# A nanobody against the endoribonuclease YbeY

The surface that this nanobody came to cover on YbeY, from a Candidatus Manganitrophaceae bacterium, combined strands, helical segments and loops. It presented a mixture of aromatic, aliphatic, polar and acidic side chains. Every structure and binding outcome described here was computed, not measured.

The target sequence: MIQVRNWTRQILLLQKFENGEVNVIFVNNRRIRDYNRDYRKIDRATDVLSFPMREGFGGDLHPDFLGDVMISLEMTEAEAKSYARAMDEQLLILLIHGILHLMGYDHEGSEAEEKKMIRRERFILKKIQDRSRGI

The starting nanobody, a VHH of 121 residues: QVQLQESGGGLVQAGGSLRLSCTYSGQTFGILIMGWFRQAPGKERETVATILGPAGRTQYADAVKGRFTISRDNAKDTVYLEMNSLKPEDTAVYYCASGRYRRGTLKPTNWGQGTQVTVSS

Here is the predicted structure of the unmutated complex.
Amino acid sequence: MIQVRNWTRQILLLQKFENGEVNVIFVNNRRIRDYNRDYRKIDRATDVLSFPMREGFGGDLHPDFLGDVMISLEMTEAEAKSYARAMDEQLLILLIHGILHLMGYDHEGSEAEEKKMIRRERFILKKIQDRSRGI
Amino acid sequence: QVQLQESGGGLVQAGGSLRLSCTYSGQTFGILIMGWFRQAPGKERETVATILGPAGRTQYADAVKGRFTISRDNAKDTVYLEMNSLKPEDTAVYYCASGRYRRGTLKPTNWGQGTQVTVSS
Repeated sequence: MIQVRNWTRQILLLQKFENGEVNVIFVNNRRIRDYNRDYRKIDRATDVLSFPMREGFGGDLHPDFLGDVMISLEMTEAEAKSYARAMDEQLLILLIHGILHLMGYDHEGSEAEEKKMIRRERFILKKIQDRSRGI
Repeated sequence: QVQLQESGGGLVQAGGSLRLSCTYSGQTFGILIMGWFRQAPGKERETVATILGPAGRTQYADAVKGRFTISRDNAKDTVYLEMNSLKPEDTAVYYCASGRYRRGTLKPTNWGQGTQVTVSS
């Protein structure tokens, strides 16, 4: 998990929230389905869920804690195969997506909000991939 | 519907210890946020400690850091508050609360009835 920790720090730096804290949790499809049902009222597995914690219940104690990102490794692997993509690249894509949701981006809102999120995801992915290649 | 029941309060001398328990029942899937709150007479209810999200991250008010420990036992559907080095200013009714994410909002959705903790000099 050292690589996920490193990616998380890079994403937070690019989002200008370097003091932010994020927990990343890996689960199977059955477990993430349970959370998706209870949290979003959608009774099916998903690839990533975000649990934002900056505001509300207890938020006054921990202003730098963004929340949790939960990722299904089973679905990550299936998606990587489907897109003909390396597993670690797919994992990074989902991690970026999850952290942007913790920060308030919403791809299920308006079309404008969706496009804004997609542009930011692509920017972050490119920056992290360029750094890994020494570019 | 999550239902919460606190226990373990009582009278204790300064420097002593208590362990509060909060059992939760009903629909317990997705109980992602549990917390202990307290209310002293004439004061507003304040956050003491929280255990948040699927990772179970713990957070504490400054006044209780190093003295109180929140923990969760999912097998028993119970959250605990271990209180050590108790001080008279810890005297309050202690409430367990649960919350749930709804579209990025974290609000307590259920409260227990409360348990009295009294710390004598």

Residues were numbered sequentially along each chain, not by an antibody scheme. Each trial made one or two substitutions in the baseline, meaning the best design so far, and was judged against it.

## CDR1 and CDR3

The first trial changed binder leucine 32 to threonine, in CDR1. The starting design could not be placed reliably on the target, so the leucine had no known partners. The binder with threonine was predicted to be a weaker hit than the baseline. Its placement was also uncertain, leaving no contacts to explain the result, and Leu32 stayed.

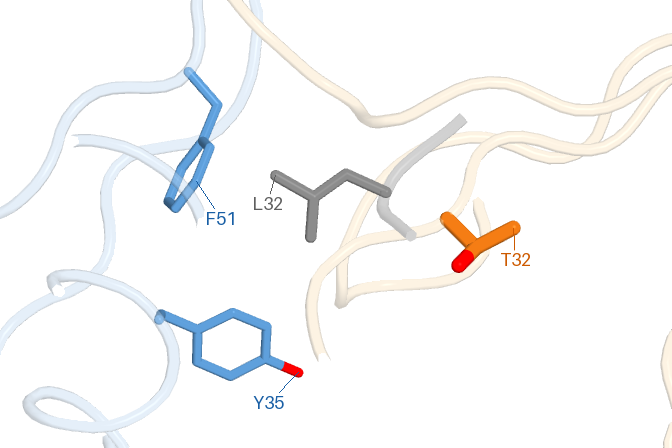
Binder leucine 32 to threonine near target Tyr35 and Phe51, with the old side chain in gray, the new one in orange and target residues in blue. These views use one predicted model apiece and draw its polar contacts as dashes; the text counts only contacts that most of the models share.

The second trial changed binder tyrosine 101 to arginine, in CDR3, again with no dependable contacts for the old residue. With this substitution, the modelled complex seemed more loosely bound. No trustworthy arrangement emerged to suggest why, and the tyrosine was retained.

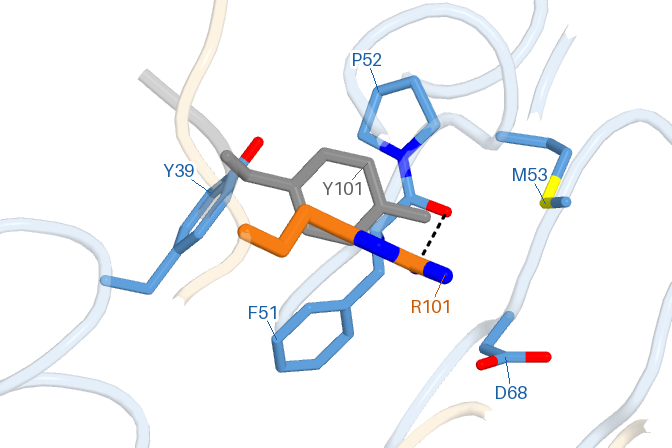
Binder tyrosine 101 to arginine, with target Tyr39, Phe51, Pro52, Met53 and Asp68.

The third trial changed binder isoleucine 33 to tyrosine, at another CDR1 position whose partners were unknown. My read of the prediction was a probable gain in affinity. The nanobody now took up a defined position, in which Tyr33 hydrogen-bonded to target Tyr39 and lay against Tyr39, Met53 and Phe57. A broad ring with a polar tip may have helped by spanning these side chains. This variant became the baseline.

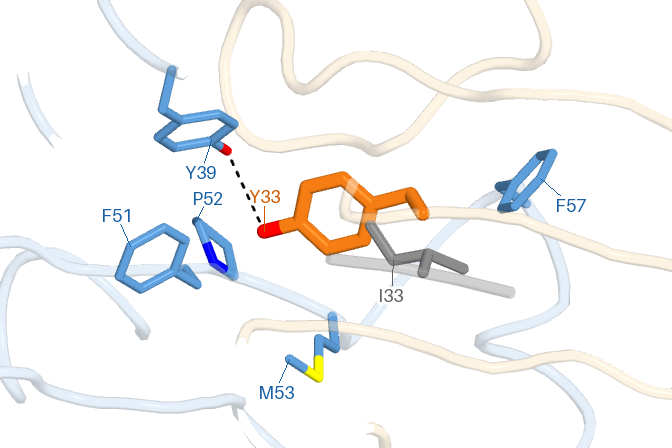
Binder isoleucine 33 to tyrosine, among target residues including Tyr39, Met53 and Phe57.

## CDR1 and CDR2 along the target's helix and strands

The fourth trial changed binder glycine 30 to asparagine in CDR1 and alanine 55 to serine in CDR2. Gly30 had no consistent partner, while Ala55 only grazed Asn23, Ile25 and Asp68 on the target's strands. Against the baseline, the advantage in predicted binding went to the variant.

Ser55 rested against target Asn23 and hydrogen-bonded to Asn23 and Asp68, and its backbone also bonded to Asp68. Asn30 merely brushed target Asp38. A small hydroxyl group suits an amide and a carboxylate at close range, which offered a plausible explanation, although neither substitution was tested alone. Both were carried forward.

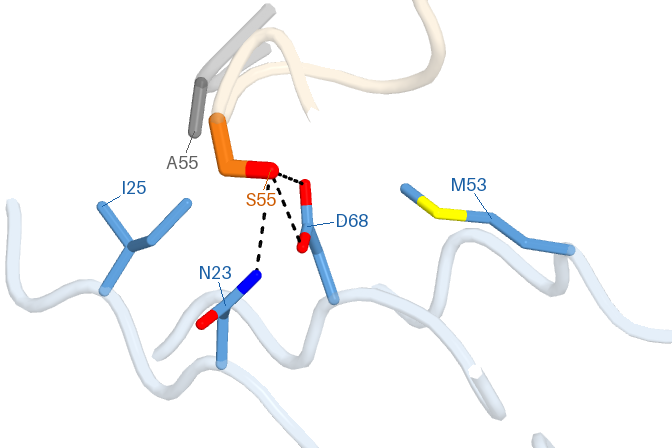
Binder alanine 55 to serine, with target Asn23, Ile25, Met53 and Asp68.

The fifth trial changed binder leucine 32 to alanine and arginine 57 to tyrosine. Leu32 had nestled against target Tyr35, Tyr39 and Phe51. Arg57, in CDR2, had formed a salt bridge with target Glu21 and leaned on Met53 and Phe65. This binder was predicted to be a far weaker hit than the baseline and was dropped. It could no longer be positioned with confidence. Tyrosine cannot supply a positive charge and alanine offers less nonpolar surface than leucine, but this trial could not separate the two effects.

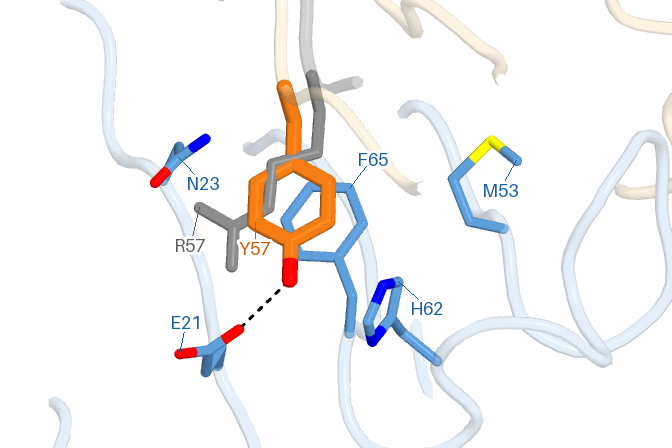
Binder arginine 57 to tyrosine, near target residues including Glu21, Met53 and Phe65.

The sixth trial changed binder phenylalanine 29 to asparagine in CDR1 and lysine 107 to valine in CDR3. Phe29 had lain against Asp38 on a target helix, and Lys107 had only skimmed target Phe57. With these substitutions, the computed complex seemed more loosely bound, so the baseline stood.

Asn29 hardly reached Asp38, and Val107 remained at the fringe of Phe57. Elsewhere, binder Tyr101 gained contact with target Tyr39, but binder Arg57 and Gln59 lost their packing against target Met53 and Phe65, respectively. Thinner packing may have been the cost, though it could not be assigned to either substitution.

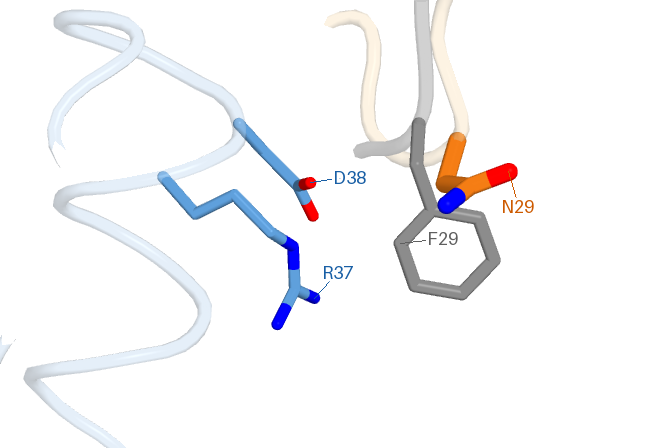
Binder phenylalanine 29 to asparagine, beside target Arg37 and Asp38.

## CDR2 at the junction of helix and strands

The seventh trial changed binder proline 54 to leucine and tyrosine 101 to phenylalanine. Pro54, in CDR2, had sat among target Tyr35, Phe51, Asp68 and Met70, while Tyr101 had rested on target Pro52. I read the prediction as a probable large loss in affinity, and neither substitution was kept. No reliable binding geometry remained to show whether the larger residue at 54 or the missing hydroxyl at 101 mattered more.

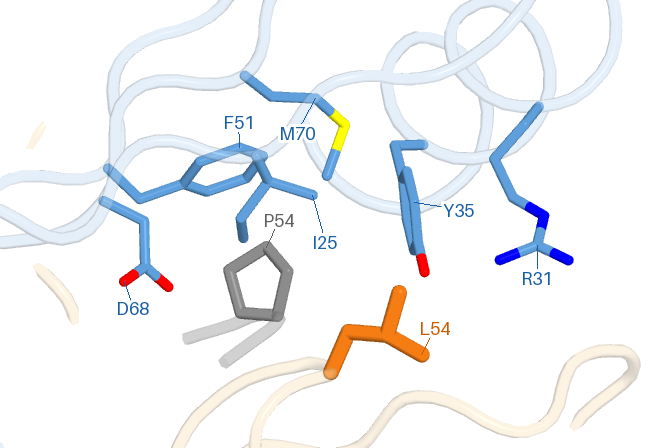
Binder proline 54 to leucine, with target residues including Tyr35, Phe51, Asp68 and Met70.

The eighth trial changed only binder proline 54 to lysine, within the same cluster of target side chains. In predicted binding, the advantage lay with the baseline by a wide margin. The variant had no dependable placement, so the reason could only be inferred. Proline is compact and restricts the backbone, whereas a long, charged lysine may have both crowded this largely nonpolar site and loosened the loop. Pro54 stayed.

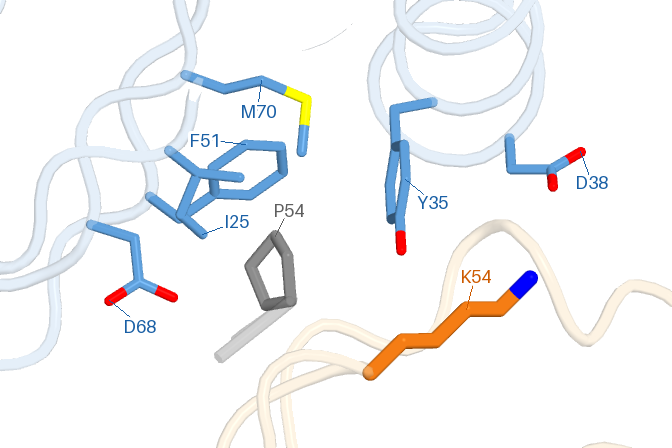
Binder proline 54 to lysine, with the variant laid onto the earlier design's pose near target Ile25, Tyr35, Phe51, Asp68 and Met70.

## Around the target's Phe51 and the Phe57 loop

The ninth trial changed binder tyrosine 33 to alanine and leucine 52 to arginine. In this baseline, Tyr33 hydrogen-bonded to the backbone of target Pro52, and Leu52, in CDR2, touched target Met53. The binder with both substitutions was predicted to be a stronger hit, and it became the baseline.

Arg52 hydrogen-bonded to the backbone of target Met53 and Phe57 and lay along Met53, Phe57 and Gly58, while Ala33 met Phe57. Binder Tyr101 gained packing and a backbone hydrogen bond at target Phe51, and framework Thr47 bonded to target Asp60. Some packing was lost, including that of binder Leu32 against target Tyr35. Arginine can reach and donate hydrogen bonds to exposed loop carbonyls, and shrinking residue 33 may have made room for it. The credit therefore belonged to the pair.

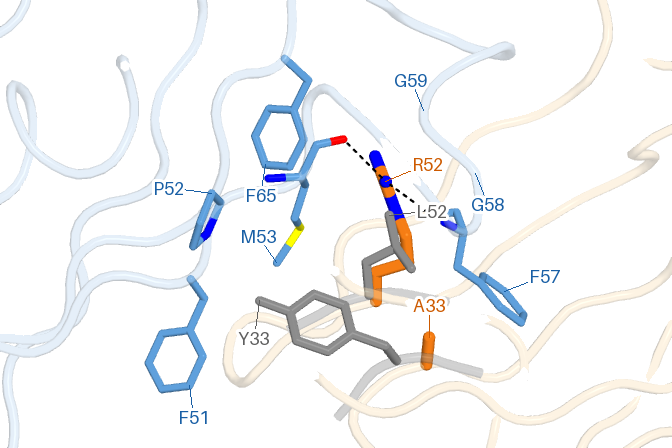
Binder leucine 52 to arginine and tyrosine 33 to alanine, with target residues including Pro52, Met53, Phe57 and Gly58.

The tenth trial changed binder leucine 32 to alanine and glycine 99 to alanine. Leu32 had contacted target Tyr39 and Phe51, and Gly99, in CDR3, had just reached target Phe57. With these substitutions, the modelled complex seemed about as tightly bound. Ala32 kept Tyr39 but lost Phe51, Ala99 settled against Phe57, and binder Ile31 gained a backbone hydrogen bond to Tyr39. Gains and losses may have cancelled, and the baseline was unchanged.

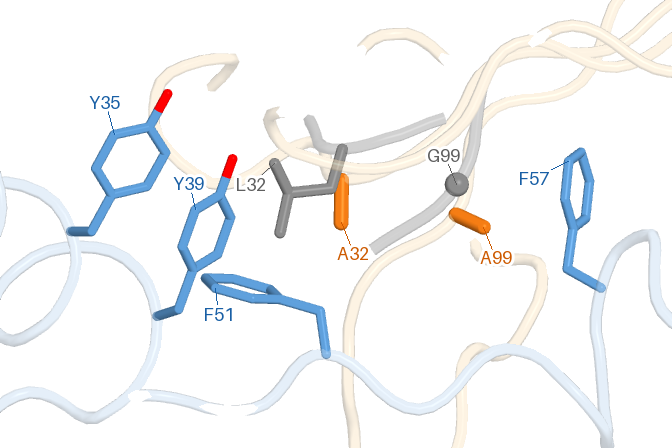
Binder leucine 32 to alanine and glycine 99 to alanine, with target Tyr35, Tyr39, Phe51 and Phe57.

The eleventh trial changed binder leucine 32 to alanine alone, shortening the side chain that touched target Tyr39 and Phe51. My read was probably no real difference in predicted affinity, and Leu32 remained. Again the Phe51 contact disappeared and the bond from binder Ile31 appeared, suggesting that Ala99 had added little. The result also cast suspicion on the substitution of Arg57 in the fifth trial, although the baseline had changed since then.

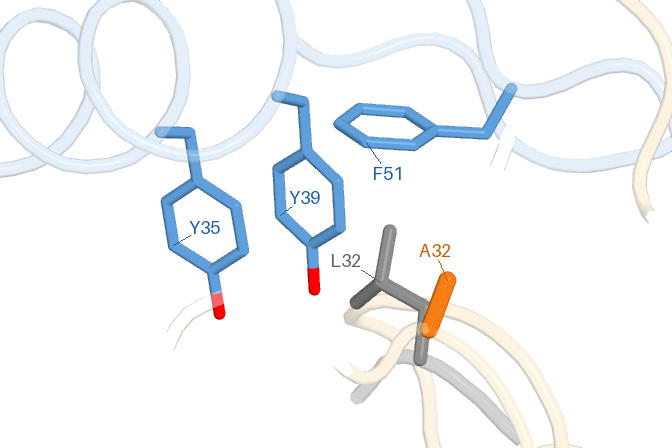
Binder leucine 32 to alanine, with target Tyr35, Tyr39 and Phe51.

## CDR3 and CDR2 against the target's backbone

The twelfth trial changed binder tyrosine 101 to proline. The tyrosine had lain against target Phe51 and Pro52 and hydrogen-bonded to the backbone of both. The comparison of computed binding strongly favored the baseline, which was kept.

Pro101 made only glancing contact with target Pro52, Met53 and Glu55. Binder Thr47 lost its bond to target Asp60, and binder Ala97 and Leu106 no longer packed against target Phe57. Proline lacks tyrosine's reach and hydroxyl, and its rigidity may also have reshaped CDR3, spreading the disruption.

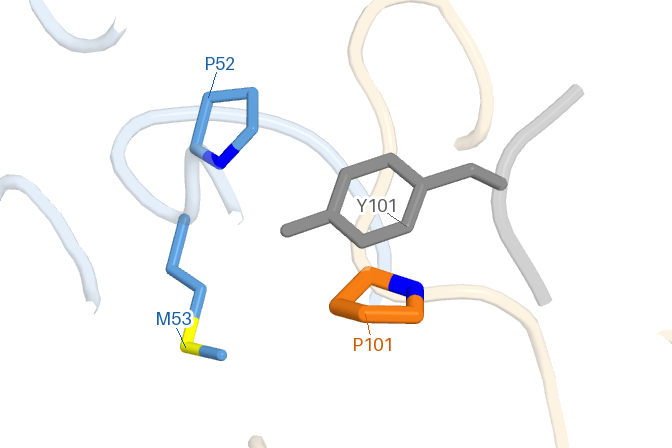
Binder tyrosine 101 to proline, with the old binder laid onto the new pose beside target Pro52 and Met53.

The thirteenth trial changed binder arginine 52 to tyrosine and tyrosine 101 to phenylalanine. Both old residues had bonded to the target's backbone, Arg52 at Met53 and Phe57, and Tyr101 at Phe51 and Pro52. This binder was predicted to be a much weaker hit and was set aside. Its position on the target was unresolved. Removing the guanidinium and the hydroxyl together plausibly broke those bonds, but their separate shares were unknown.

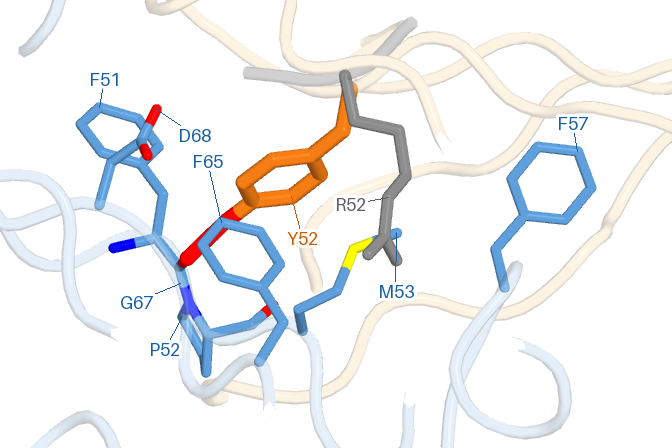
Binder arginine 52 to tyrosine, near target residues including Phe51, Pro52, Met53 and Phe57.

The fourteenth trial changed binder alanine 33 to valine and arginine 52 to leucine. Ala33 had touched target Phe57, and Arg52 had bonded to the backbone of the same loop. With this pair, the predicted complex seemed far more loosely bound, and the baseline stayed.

Val33 contacted target Met53 and Phe57, while Leu52 met Met53 and Phe65 without any hydrogen bond. CDR1 contacts shifted toward target Tyr35 and Asp38, and binder Pro54 lost target Asp68. Nonpolar packing apparently did not replace the arginine's bonds, though the bulkier valine may also have contributed.

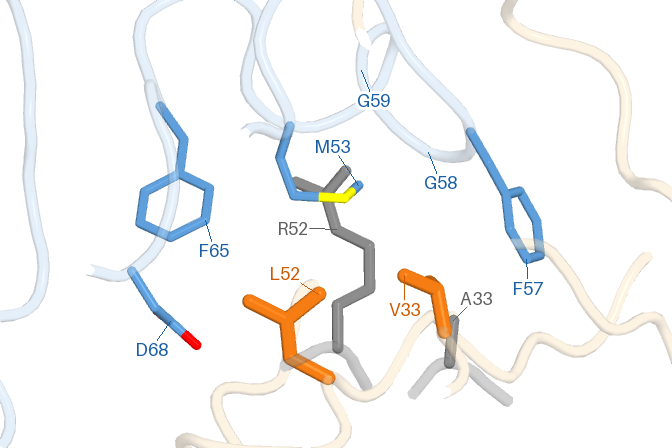
Binder arginine 52 to leucine and alanine 33 to valine, with target residues including Met53, Phe57, Gly58 and Phe65.

## The strand face and Phe57

The fifteenth trial changed binder proline 54 to tryptophan and serine 98 to methionine. Pro54 had fitted among target Ile25, Tyr35, Phe51, Asp68 and Met70, while Ser98, in CDR3, had lightly touched target Phe57. I read this prediction as probably a large loss in affinity, and the variant was discarded. It had no credible placement. Crowding at position 54 would fit the leucine and lysine results too, but a role for the methionine could not be excluded.

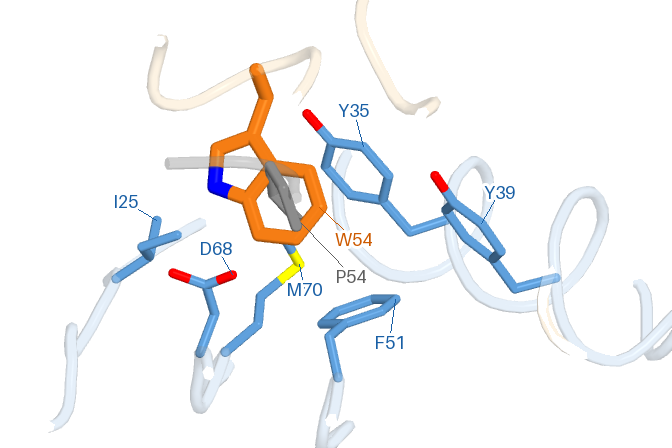
Binder proline 54 to tryptophan, among target Ile25, Tyr35, Tyr39, Phe51, Asp68 and Met70.

## The whole interface

The best design came from the ninth trial and was predicted to bind far better than the start, with a confidently modelled interface. Its net substitutions were glycine 30 to asparagine, isoleucine 33 to alanine, leucine 52 to arginine and alanine 55 to serine.

The final sequence: QVQLQESGGGLVQAGGSLRLSCTYSGQTFNILAMGWFRQAPGKERETVATIRGPSGRTQYADAVKGRFTISRDNAKDTVYLEMNSLKPEDTAVYYCASGRYRRGTLKPTNWGQGTQVTVSS

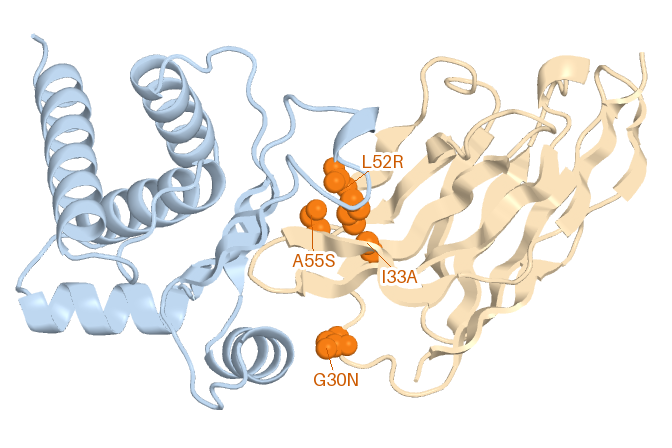
The whole final complex, with the target in pale blue, the binder in pale orange and side chains that differ from the start as orange spheres.

The predictions favored a binder that surrounded target Phe57 and hydrogen-bonded to the nearby backbone. Binder Ala33, Phe37, Thr50, Ala97, Leu106 and Pro108 gathered around that residue. The target's backbone was engaged by a long hydrogen-bond donor, binder Arg52, paired with a small residue at 33, and by the hydroxyl-bearing ring of Tyr101. Over the target's strands, the favored binder had a compact proline at 54 and a small polar serine at 55. Binder Arg57 and Thr47 added polar links to target Glu21 and Asp60, respectively, while position 32 accepted leucine or alanine in the final background.

The predictions argued against larger side chains at binder position 54 and against proline or arginine at 101. Less directly, because the substitutions came in pairs, they also discouraged giving up Arg52, Arg57, the ring of Phe29 or the hydroxyl of Tyr101.